The target was an anti-sigma factor antagonist from bacteria, a member of a protein family that helps control sigma factors by binding their inhibitors; the chain used may be a single domain of it. Its sequence was MEIASEKEKDWVVVSVTGRIDAVTAPEFEKALAEQVARGEKNFLLNFIGLDYISSAGLRSILATAQKLKPGGGKMIFSGLRGTVRDIFQISGFATMFKIFDTREDALK

The binder was a nanobody, a single antibody domain that reaches its target mainly through three loops, CDR1, CDR2 and CDR3. The starting sequence was QVQLQESGGGLVQAGGSLRLSCAASGNTDGILNMGWYRQAPGKEREFVAAILLFGMTKYADSVKGRFTISRDNAKNTVYLQMNSLKPEDTAVYYCASNRGKYWGQGTQVTVSS

Predicted structure:
């Protein structure tokens, strides 16, 4: 699993490549928590390179989104493909979060 | 693989109550929702209730207000509290995860008039 973070406009764009599973979810959650600690409030999770996410990964997303809510922060997604797209549908996350086809569409 | 084990079925008079349990074991990291379906003799299996990863619940119209789904995350177990039971609720009740990717063996619920 590889994670890259960059700032674009008022958004921190977190790009994840590989898999977020029970083994890698702690690293993923730590990366998000570091951005929250730096004062970032608006998160775009760019999952174009993500092949799989488990329930542990989804719980990390929910925990981070809940931390952002009191400050008016937002969490949105781009690039959900294949299995990851299905996981968001089956888990119910697709009804909770704004999801965009591309990073560019998300940041317009 | 995920294994699902139902319990709590039985015979009850109309107007009565039962509580079904479904314990999940195996690779539970892949479980994204859990729920209940039922199948009466000669009928297709139908959706009853589900609880999603973040706790949102869904119910079939025929059971709303009478059935309640809940979850104990520490035990990887979901429950179906069935109140005000009617003879038409008679069926084999199946626990399922991820909209039927994994199924339990089923537990018989019989509601006598």
């Amino acid at each position: 699993m590889e994670i890259a973070s960059e700032k674009e406009k008022d958004w921190v764009v977190v790009s994840v490549t590989g898999r977020i599973d029970a083994v890698t979810a702690p690293e993923f959650e730590k990366a998000l928590a570091e951005q929250v600690a730096r004062g970032e409030k608006n998160f775009l999770l760019n999952f174009i390179g993500l092949d799989y996410i488990s329930s542990a990964g989804l719980r990390s997303i929910l925990a981070t989104a809940q931390k952002l809510k009191p400050g008016g922060g937002k969490m949105i997604f781009s690039g959900l493909r294949g299995t990851v797209r299905d996981i968001f549908q089956i888990s119910g996350f697709a009804t909770m979060f704004k999801i965009f086809d591309t990073r560019e569409d998300a940041l317009k | 693989q995920v294994q699902l084990q139902e319990s709590g079925g039985g015979l009850v008079q109309a107007g009565g109550s039962l509580r079904l349990s479904c314990a999940a074991s195996g690779n539970t990291d892949g479980i994204l929702n859990m729920g209940w379906y039922r199948q009466a003799p000669g009928k297709e299996r139908e959706f009853v209730a589900a609880i999603l990863l973040f706790g949102m619940t869904k119910y079939a119209d025929s059971v709303k207000g009478r059935f309640t789904i809940s979850r104990d995350n520490a035990k990887n177990t979901v429950y179906l509290q069935m109140n005000s039971l009617k003879p038409e609720d008679t069926a084999v009740y199946y626990c399922a995860s991820n909209r039927g990717k994994y199924w339990g063996q089923g537990t018989q619920v019989t509601v006598s008039s």

Residues of both proteins are numbered sequentially along the chains shown. The site on the target combined two helical stretches with the loops beside them. One stretch carried Ser55, Ala56, Leu58, Arg59 and Leu62, and the other ran from Ile87 through Ser91, with Gly92, Phe93 and Met96 just beyond. Asp21, Ala22, Tyr52 and Ser54 lay in loops at the edge. The surface was therefore largely greasy, with small polar groups and exposed backbone around it. In the starting model, the binder's Asp29 (CDR1) hydrogen-bonded around Ser55, Leu32 (CDR1) and the CDR2 residues Leu53 and Phe54 covered greasy patches, and CDR3 met the helix near Ile90. Structures and outcomes alike were computed, not measured: each effect came from comparing how a structure prediction model scored the interfaces. Each variant was judged against the best design so far, called the baseline.

The first variant carried the swap Asn98 to Arg in CDR3, which was expected to weaken binding by a large margin. In the baseline, Asn98 rested against the target's Ile90. With Arg98 the model no longer placed the binder confidently, so no new contacts could be read. A probable reason is that a long, charged side chain suited the greasy Ile90 poorly. The baseline was unchanged.

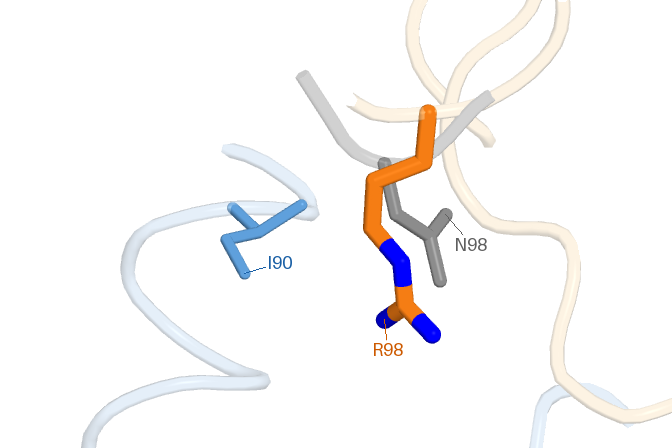
Close-up of Asn98 to Arg near the target's Ile90, with the old side chain in gray, the new one in orange and the target residue in blue. These views use one predicted model apiece and draw its polar contacts as dashes; a bond that most other predictions lack is treated as absent in the text.

The next variant made the swap Gly30 to Ser in CDR1. After it, the binder was predicted to show a gain in affinity over the baseline. Residue 30 sat at the rim, making only marginal contact with the target's Tyr52 before and after. The neighboring Asp29 also came to rest against Ser54. The small polar side chain may have suited this exposed edge, though the contacts explain little of the gain. Ser30 was carried forward.

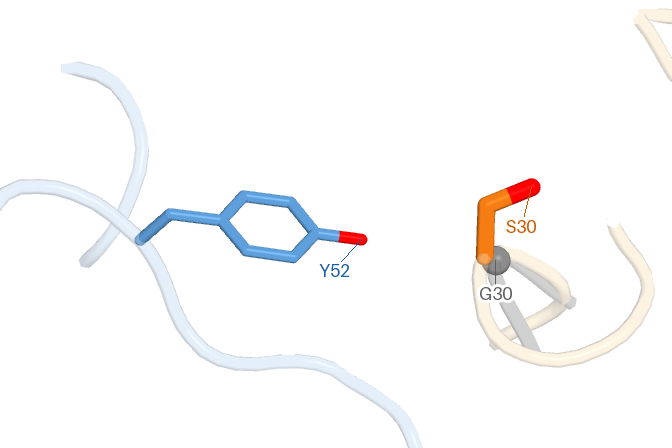
Close-up of Gly30 to Ser, with the target's Tyr52 drawn.

Asp29 to Thr, also in CDR1, seemed to diminish predicted affinity severely. Asp29 was the most connected residue of the interface: its side chain hydrogen-bonded to the backbone of Ala22 and Ala56 and to the side chains of Ser54 and Ser55, while its own backbone also bonded to Ser55. With Thr29 no confident placement remained. Thr is polar but uncharged, and the loss of the negative charge probably mattered. Asp29 stayed.

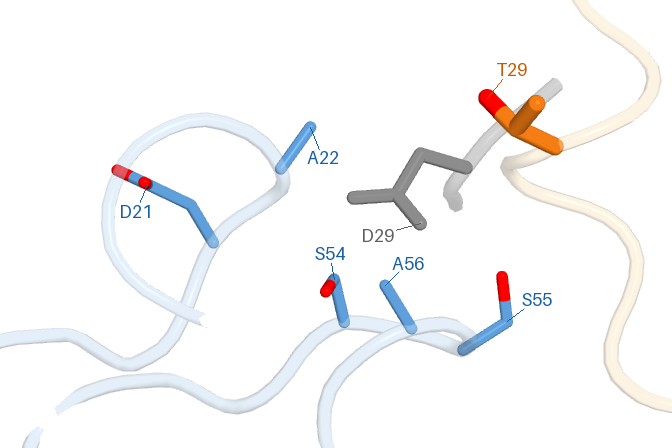
Close-up of Asp29 to Thr, with the target's Asp21, Ala22, Ser54, Ser55 and Ala56 drawn.

As a variant of the baseline, Leu32 to Ile in CDR1 was predicted to be a stronger binder of the target. Leu32 had lain against Ile87, Ile90 and Ser91 on one helical stretch. Ile32 kept those contacts and added Ser55 and Leu58 on the other. The two side chains are equally greasy and differ only in shape, so the gain probably reflected a better fit between the helices. Ile32 entered the baseline.

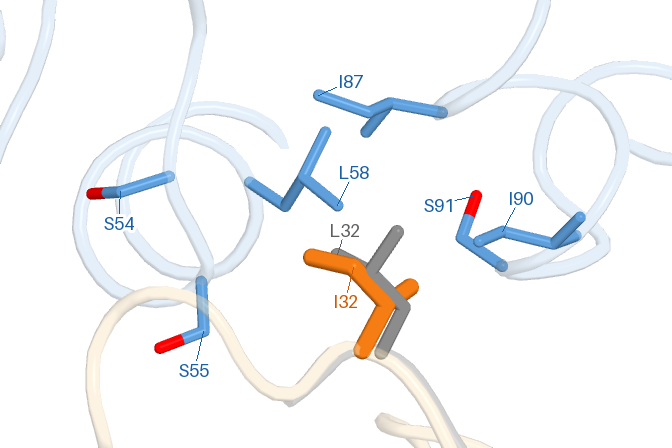
Close-up of Leu32 to Ile, with the target's Ser54, Ser55, Leu58, Ile87, Ile90 and Ser91 drawn.

The modeled complex suggested that Asn33 to Glu, again in CDR1, tightened binding to the target versus the baseline. Asn33 had used its side chain to hydrogen-bond to the backbone of Ile90. Glu33 gave up that bond and lay against Ile90 instead, while the binder's Asn98 lost its own contact there. On contacts alone this looked like a loss, so they do not explain the predicted gain. Glu33 was carried forward.

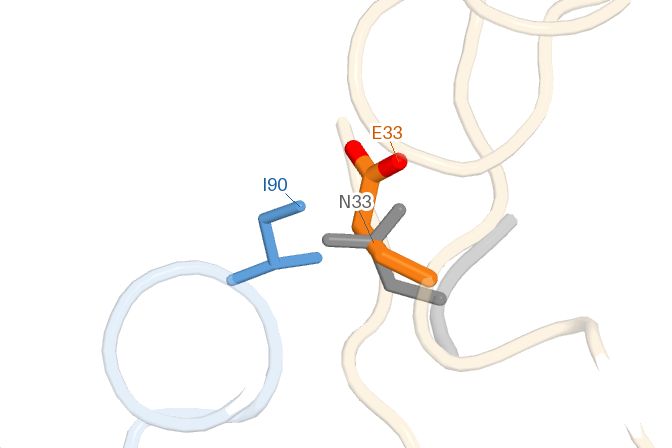
Close-up of Asn33 to Glu, with the target's Ile90 drawn.

It seemed that Asp29 to Glu, when placed in the baseline, was highly unfavorable to predicted binding. Glu29 kept hydrogen bonds to the side chains of Ser54 and Ser55, but the bonds to the backbone of Ala22 and Ala56 were gone, as were those made by residue 29's own backbone to Ser55. Since Glu has the same charge as Asp and is only longer, the pocket probably had little room for the extra length. Asp29 was retained.

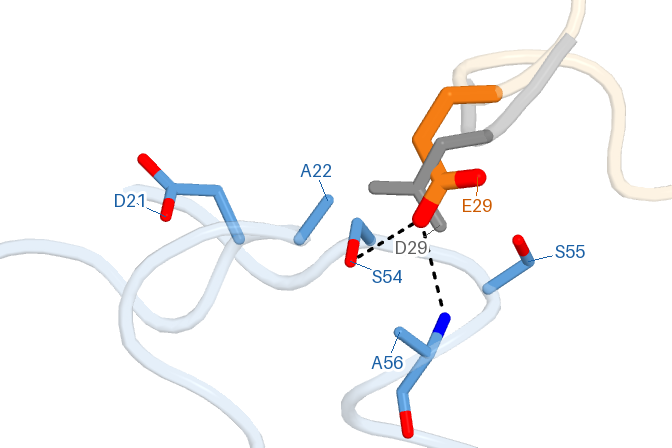
Close-up of Asp29 to Glu, with the target's Asp21, Ala22, Ser54, Ser55 and Ala56 drawn.

Leu53 to Arg, in CDR2, was expected to weaken binding greatly. Leu53 had covered Ser55 and Leu58, and with Arg53 the binder was no longer confidently placed. The target's own Arg59 lies close by, so a second positive charge, in place of a greasy side chain, was probably unwelcome. The baseline kept Leu53.

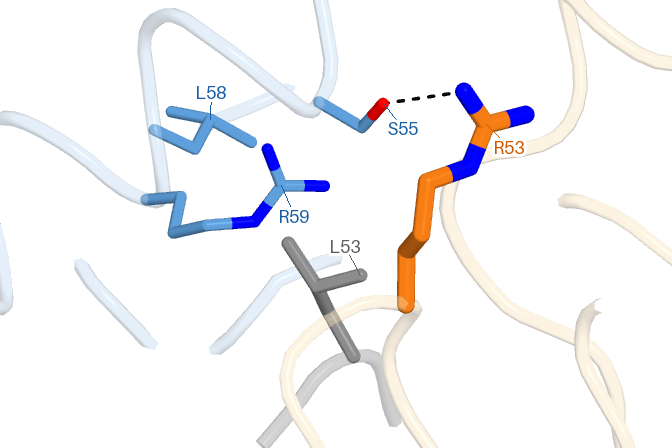
Close-up of Leu53 to Arg, with the target's Ser55, Leu58 and Arg59 drawn.

After Asp29 to Leu, the binder was predicted to show a large loss in affinity relative to the baseline. Leu is close to Asp in size but cannot form the side-chain hydrogen bonds that Asp29 made to Ala22, Ser54, Ser55 and Ala56. No confident placement survived, which fits a position that needs a polar, charged group. Asp29 remained.

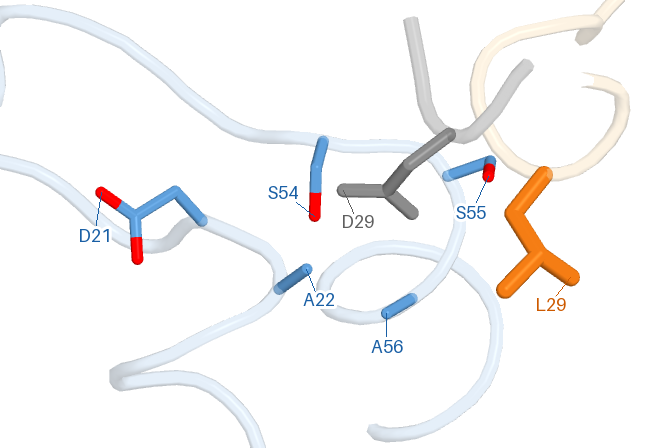
Close-up of Asp29 to Leu, with the target's Asp21, Ala22, Ser54, Ser55 and Ala56 drawn.

Asp29 to Asn seemed to diminish predicted affinity, again by a wide margin. This was the closest match in size, since Asn differs from Asp mainly in lacking the negative charge. Even so, the model lost its confident placement, and with it the hydrogen-bond network around Ser55. The charge itself therefore probably counted, beyond mere polarity. The baseline was not altered.

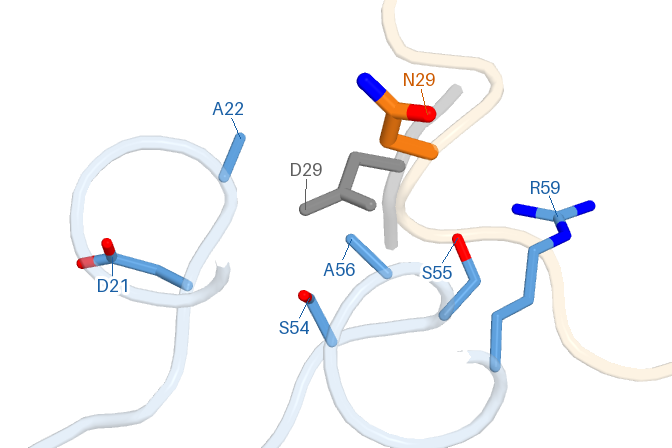
Close-up of Asp29 to Asn, with the target's Asp21, Ala22, Ser54, Ser55, Ala56 and Arg59 drawn.

As a variant of the baseline, Arg99 to Phe in CDR3 was predicted to be a far weaker binder of the target. Arg99 had hydrogen-bonded to the backbone of Gln89 in the starting model and by this stage lay along Ile90. Phe99 might have been expected to suit a greasy neighbor, yet no confident placement resulted. Its lack of charge and hydrogen-bonding groups may have been the cause. Arg99 was kept.

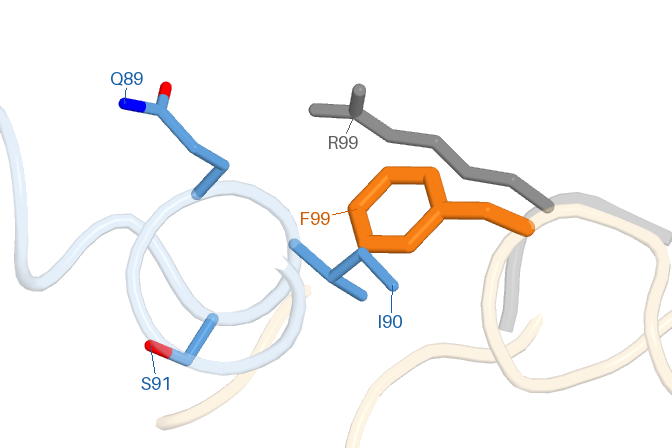
Close-up of Arg99 to Phe, the variant laid onto the earlier design's pose, with the target's Gln89, Ile90 and Ser91 drawn.

The modeled complex suggested that Leu53 to Gln, in CDR2, loosened binding to the target versus the baseline. Gln53 still touched Ser55 but lost Leu58. A polar side chain probably made a poorer partner for that greasy residue, although the predicted penalty was smaller than with Arg at the same position. Leu53 stayed in place.

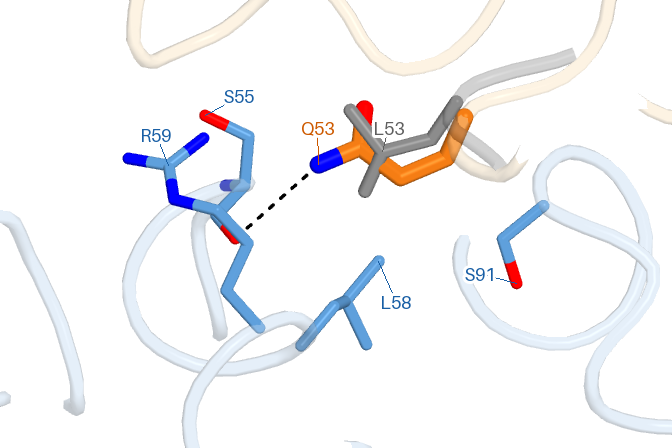
Close-up of Leu53 to Gln, with the target's Ser55, Leu58, Arg59 and Ser91 drawn.

A double variant in CDR2 combined Leu52 to Asn with Lys58 to Arg. It seemed that the pair, when placed in the baseline, was favorable to predicted binding. Leu52 had rested against Ser91, whereas the side chain of Asn52 hydrogen-bonded to that residue's backbone. Residue 58 had no steady contact in either form. The new bond is the likelier source of the gain, but the swaps were not separated. Both were carried forward.

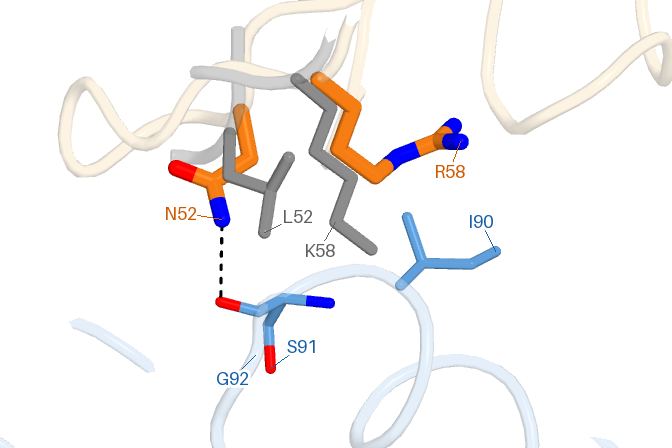
Close-up of Leu52 to Asn and Lys58 to Arg, with the target's Ile90, Ser91 and Gly92 drawn.

Another double variant joined Asn52 to Tyr in CDR2 with Arg99 to Tyr in CDR3, and was expected to weaken binding greatly. Asn52 had bonded to the backbone of Ser91 and Arg99 had lain against Ile90; with both replaced, the binder was not confidently placed. Two bulky aromatic rings may have been too much for this part of the interface, but the share of each is unknown. The baseline stood.

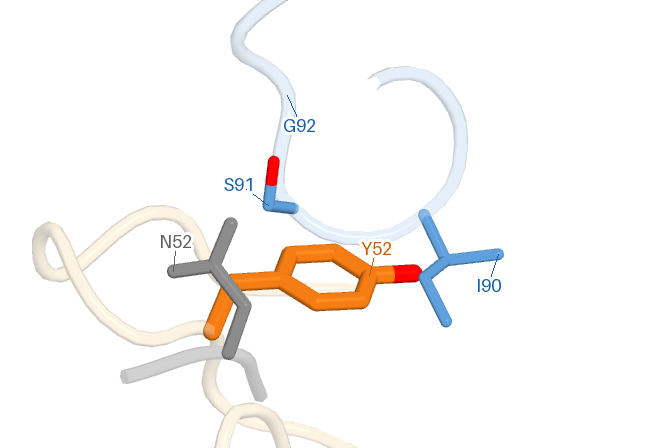
Close-up of Asn52 to Tyr, with the target's Ile90, Ser91 and Gly92 drawn.

In CDR3, Asn98 to Ser was paired with Arg99 to Trp. After these swaps the binder was predicted to show a large loss in affinity relative to the baseline. Asn98 had only grazed Ile90, and Ser98 made no steady contact. Trp99, by contrast, spread over Thr83, Asp86, Ile87 and Ile90, and Asn52 and Phe54 gained contacts too, while Leu53 lost Leu58. The contacts do not explain so poor a result, which shows that a wider footprint need not mean a better prediction. Neither swap was kept.

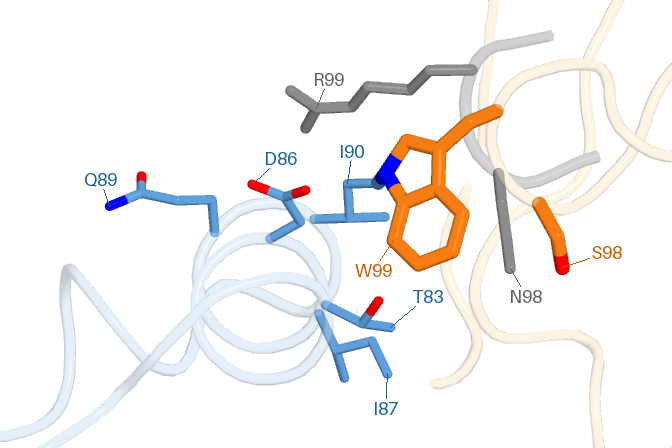
Close-up of Arg99 to Trp and Asn98 to Ser, with the target's Thr83, Asp86, Ile87, Gln89 and Ile90 drawn.

Ser30 to Val in CDR1 was then combined with Phe54 to Ala in CDR2, and the pair seemed to leave predicted affinity about intact. Val30 grazed Tyr52 as Ser30 had. Phe54 had covered Leu58, Arg59, Leu62 and Phe93; Ala54 gave these up, touched Gly92 and Met96, and formed a backbone-to-backbone hydrogen bond with Ser91. That bond may have offset the lost greasy contact. With no clear gain, the baseline was left as it was.

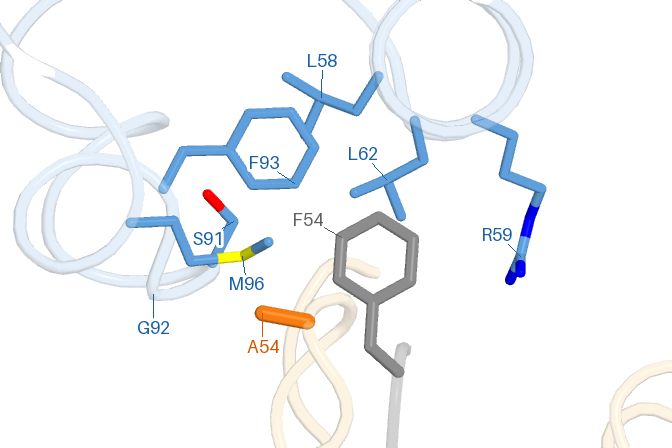
Close-up of Phe54 to Ala, with the target's Leu58, Arg59, Leu62, Ser91, Gly92, Phe93 and Met96 drawn.

Ser30 to Val was also modeled alone. As a variant of the baseline, it was predicted to be a weaker binder of the target. The marginal contact with Tyr52 persisted. Elsewhere, Asn52 gained a hydrogen bond to the backbone of Ile90, but Leu53 lost Leu58 and Phe54 lost Arg59. A greasy side chain was probably less at home than Ser on this exposed rim. Ser30 remained.

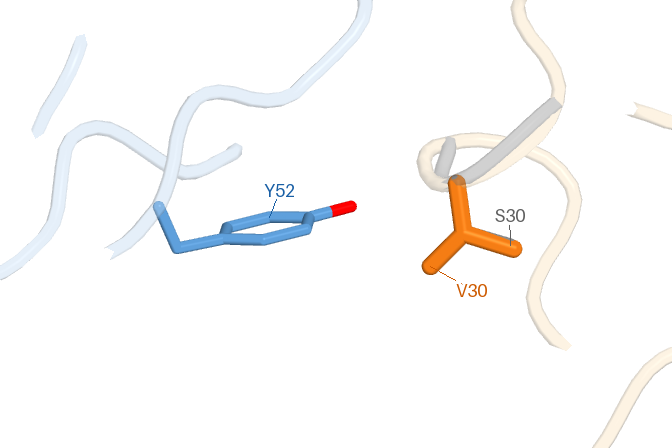
Close-up of Ser30 to Val, with the target's Tyr52 drawn.

Two neighboring CDR1 swaps, Ile31 to Gln and Ile32 to Thr, were made together. The modeled complex suggested that they greatly loosened binding to the target versus the baseline. Ile31 had barely met Ser55, whereas Ile32 had filled the space among Ser55, Leu58, Ile87, Ile90 and Ser91. No confident placement remained. The loss of greasy surface at residue 32 probably contributed, though the pair cannot be divided. Both Ile residues stayed.

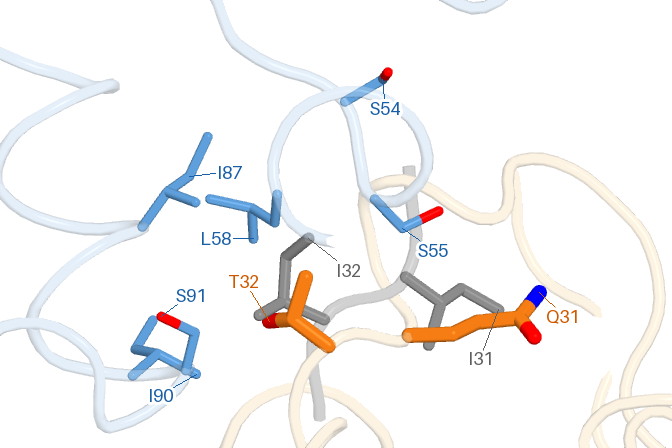
Close-up of Ile32 to Thr and Ile31 to Gln, with the target's Ser54, Ser55, Leu58, Ile87, Ile90 and Ser91 drawn.

Asp29 to Glu was modeled again, now in the later baseline containing Asn52 and Arg58. It seemed that the swap was once more highly unfavorable to predicted binding. This time Glu29 reproduced nearly the whole hydrogen-bond network, missing only the side-chain bond to the backbone of Ala22, and the binder's Met56 gained contact with Met96. The longer side chain may still have fitted with strain, but the contacts do not account for so large a loss. Asp29 was kept.

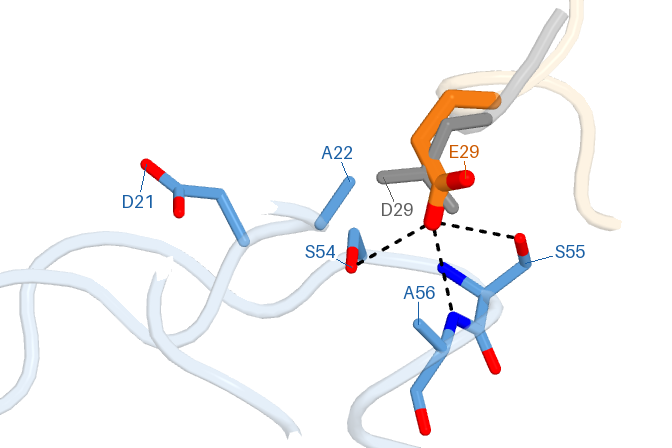
Close-up of Asp29 to Glu in the later baseline, with the target's Asp21, Ala22, Ser54, Ser55 and Ala56 drawn.

A further double variant combined Glu33 to Asp in CDR1 with Leu53 to Ile in CDR2, and was expected to improve binding. Asp33 still lay against Ile90. Ile53 kept Ser55 and Arg59 but gave up the Leu58 and Ser91 contacts of Leu53. Meanwhile Asn52 added a hydrogen bond to the backbone of Ile90, and both it and Phe54 now touched Ser91. The shorter acid and the reshaped greasy side chain may have let CDR2 settle closer, but neither can be credited alone. Both swaps were carried forward.

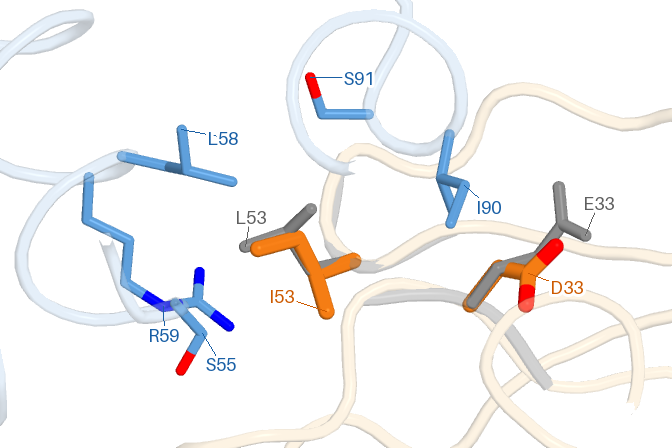
Close-up of Leu53 to Ile and Glu33 to Asp, with the target's Ser55, Leu58, Arg59, Ile90 and Ser91 drawn.

That variant was the best design overall, and it was predicted to bind far better than the starting nanobody. It differed from the start by Ser30, Ile32, Asp33, Asn52, Ile53 and Arg58, and its sequence was QVQLQESGGGLVQAGGSLRLSCAASGNTDSIIDMGWYRQAPGKEREFVAAINIFGMTRYADSVKGRFTISRDNAKNTVYLQMNSLKPEDTAVYYCASNRGKYWGQGTQVTVSS

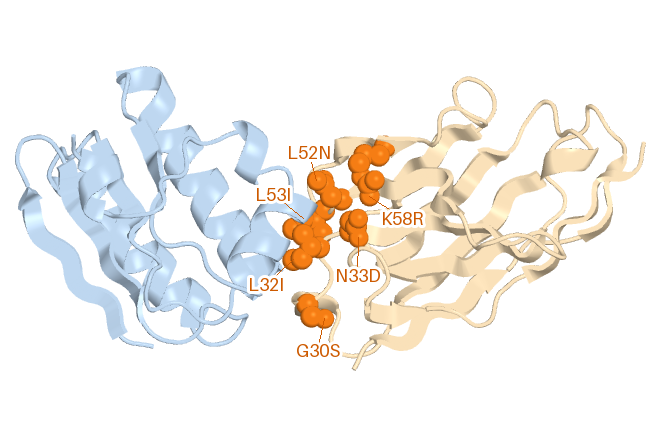
The whole final complex, with the target in pale blue, the binder in pale orange and the side chains that differ from the start as orange spheres.

Taken together, the predictions favored a binder that anchors itself at Ser55 and fills the greasy groove beside it. Position 29 called for Asp: Thr, Leu, Asn and Glu all fared far worse, which suggests that both negative charge and short length mattered. Position 32 favored a greasy, branched side chain, with Ile ahead of Leu; Thr failed there, though only alongside a swap at residue 31. Position 53 also favored a greasy side chain, since Gln was worse and Arg far worse, while Ile was accepted in a pair that improved the prediction. At position 52, Asn could reach the backbone of Ser91 and Ile90, and its arrival coincided with a gain, whereas Tyr failed in company with a change at 99.

Position 99 favored Arg over every aromatic residue tried, although only Phe was modeled alone. At position 98, Arg was strongly disfavored. An acid at position 33 was favored for reasons the contacts leave open, and at the rim, position 30 preferred Ser to Gly or Val. Phe54 covered much greasy surface, yet its replacement by Ala was tolerated in the one pair that included it, so its importance remains uncertain. The predictions advised against positive charge near the target's Arg59, where the binder's framework Arg71 already sat close in the final model, and against judging a swap by its number of contacts alone. Whether any of these designs binds in reality remains unknown.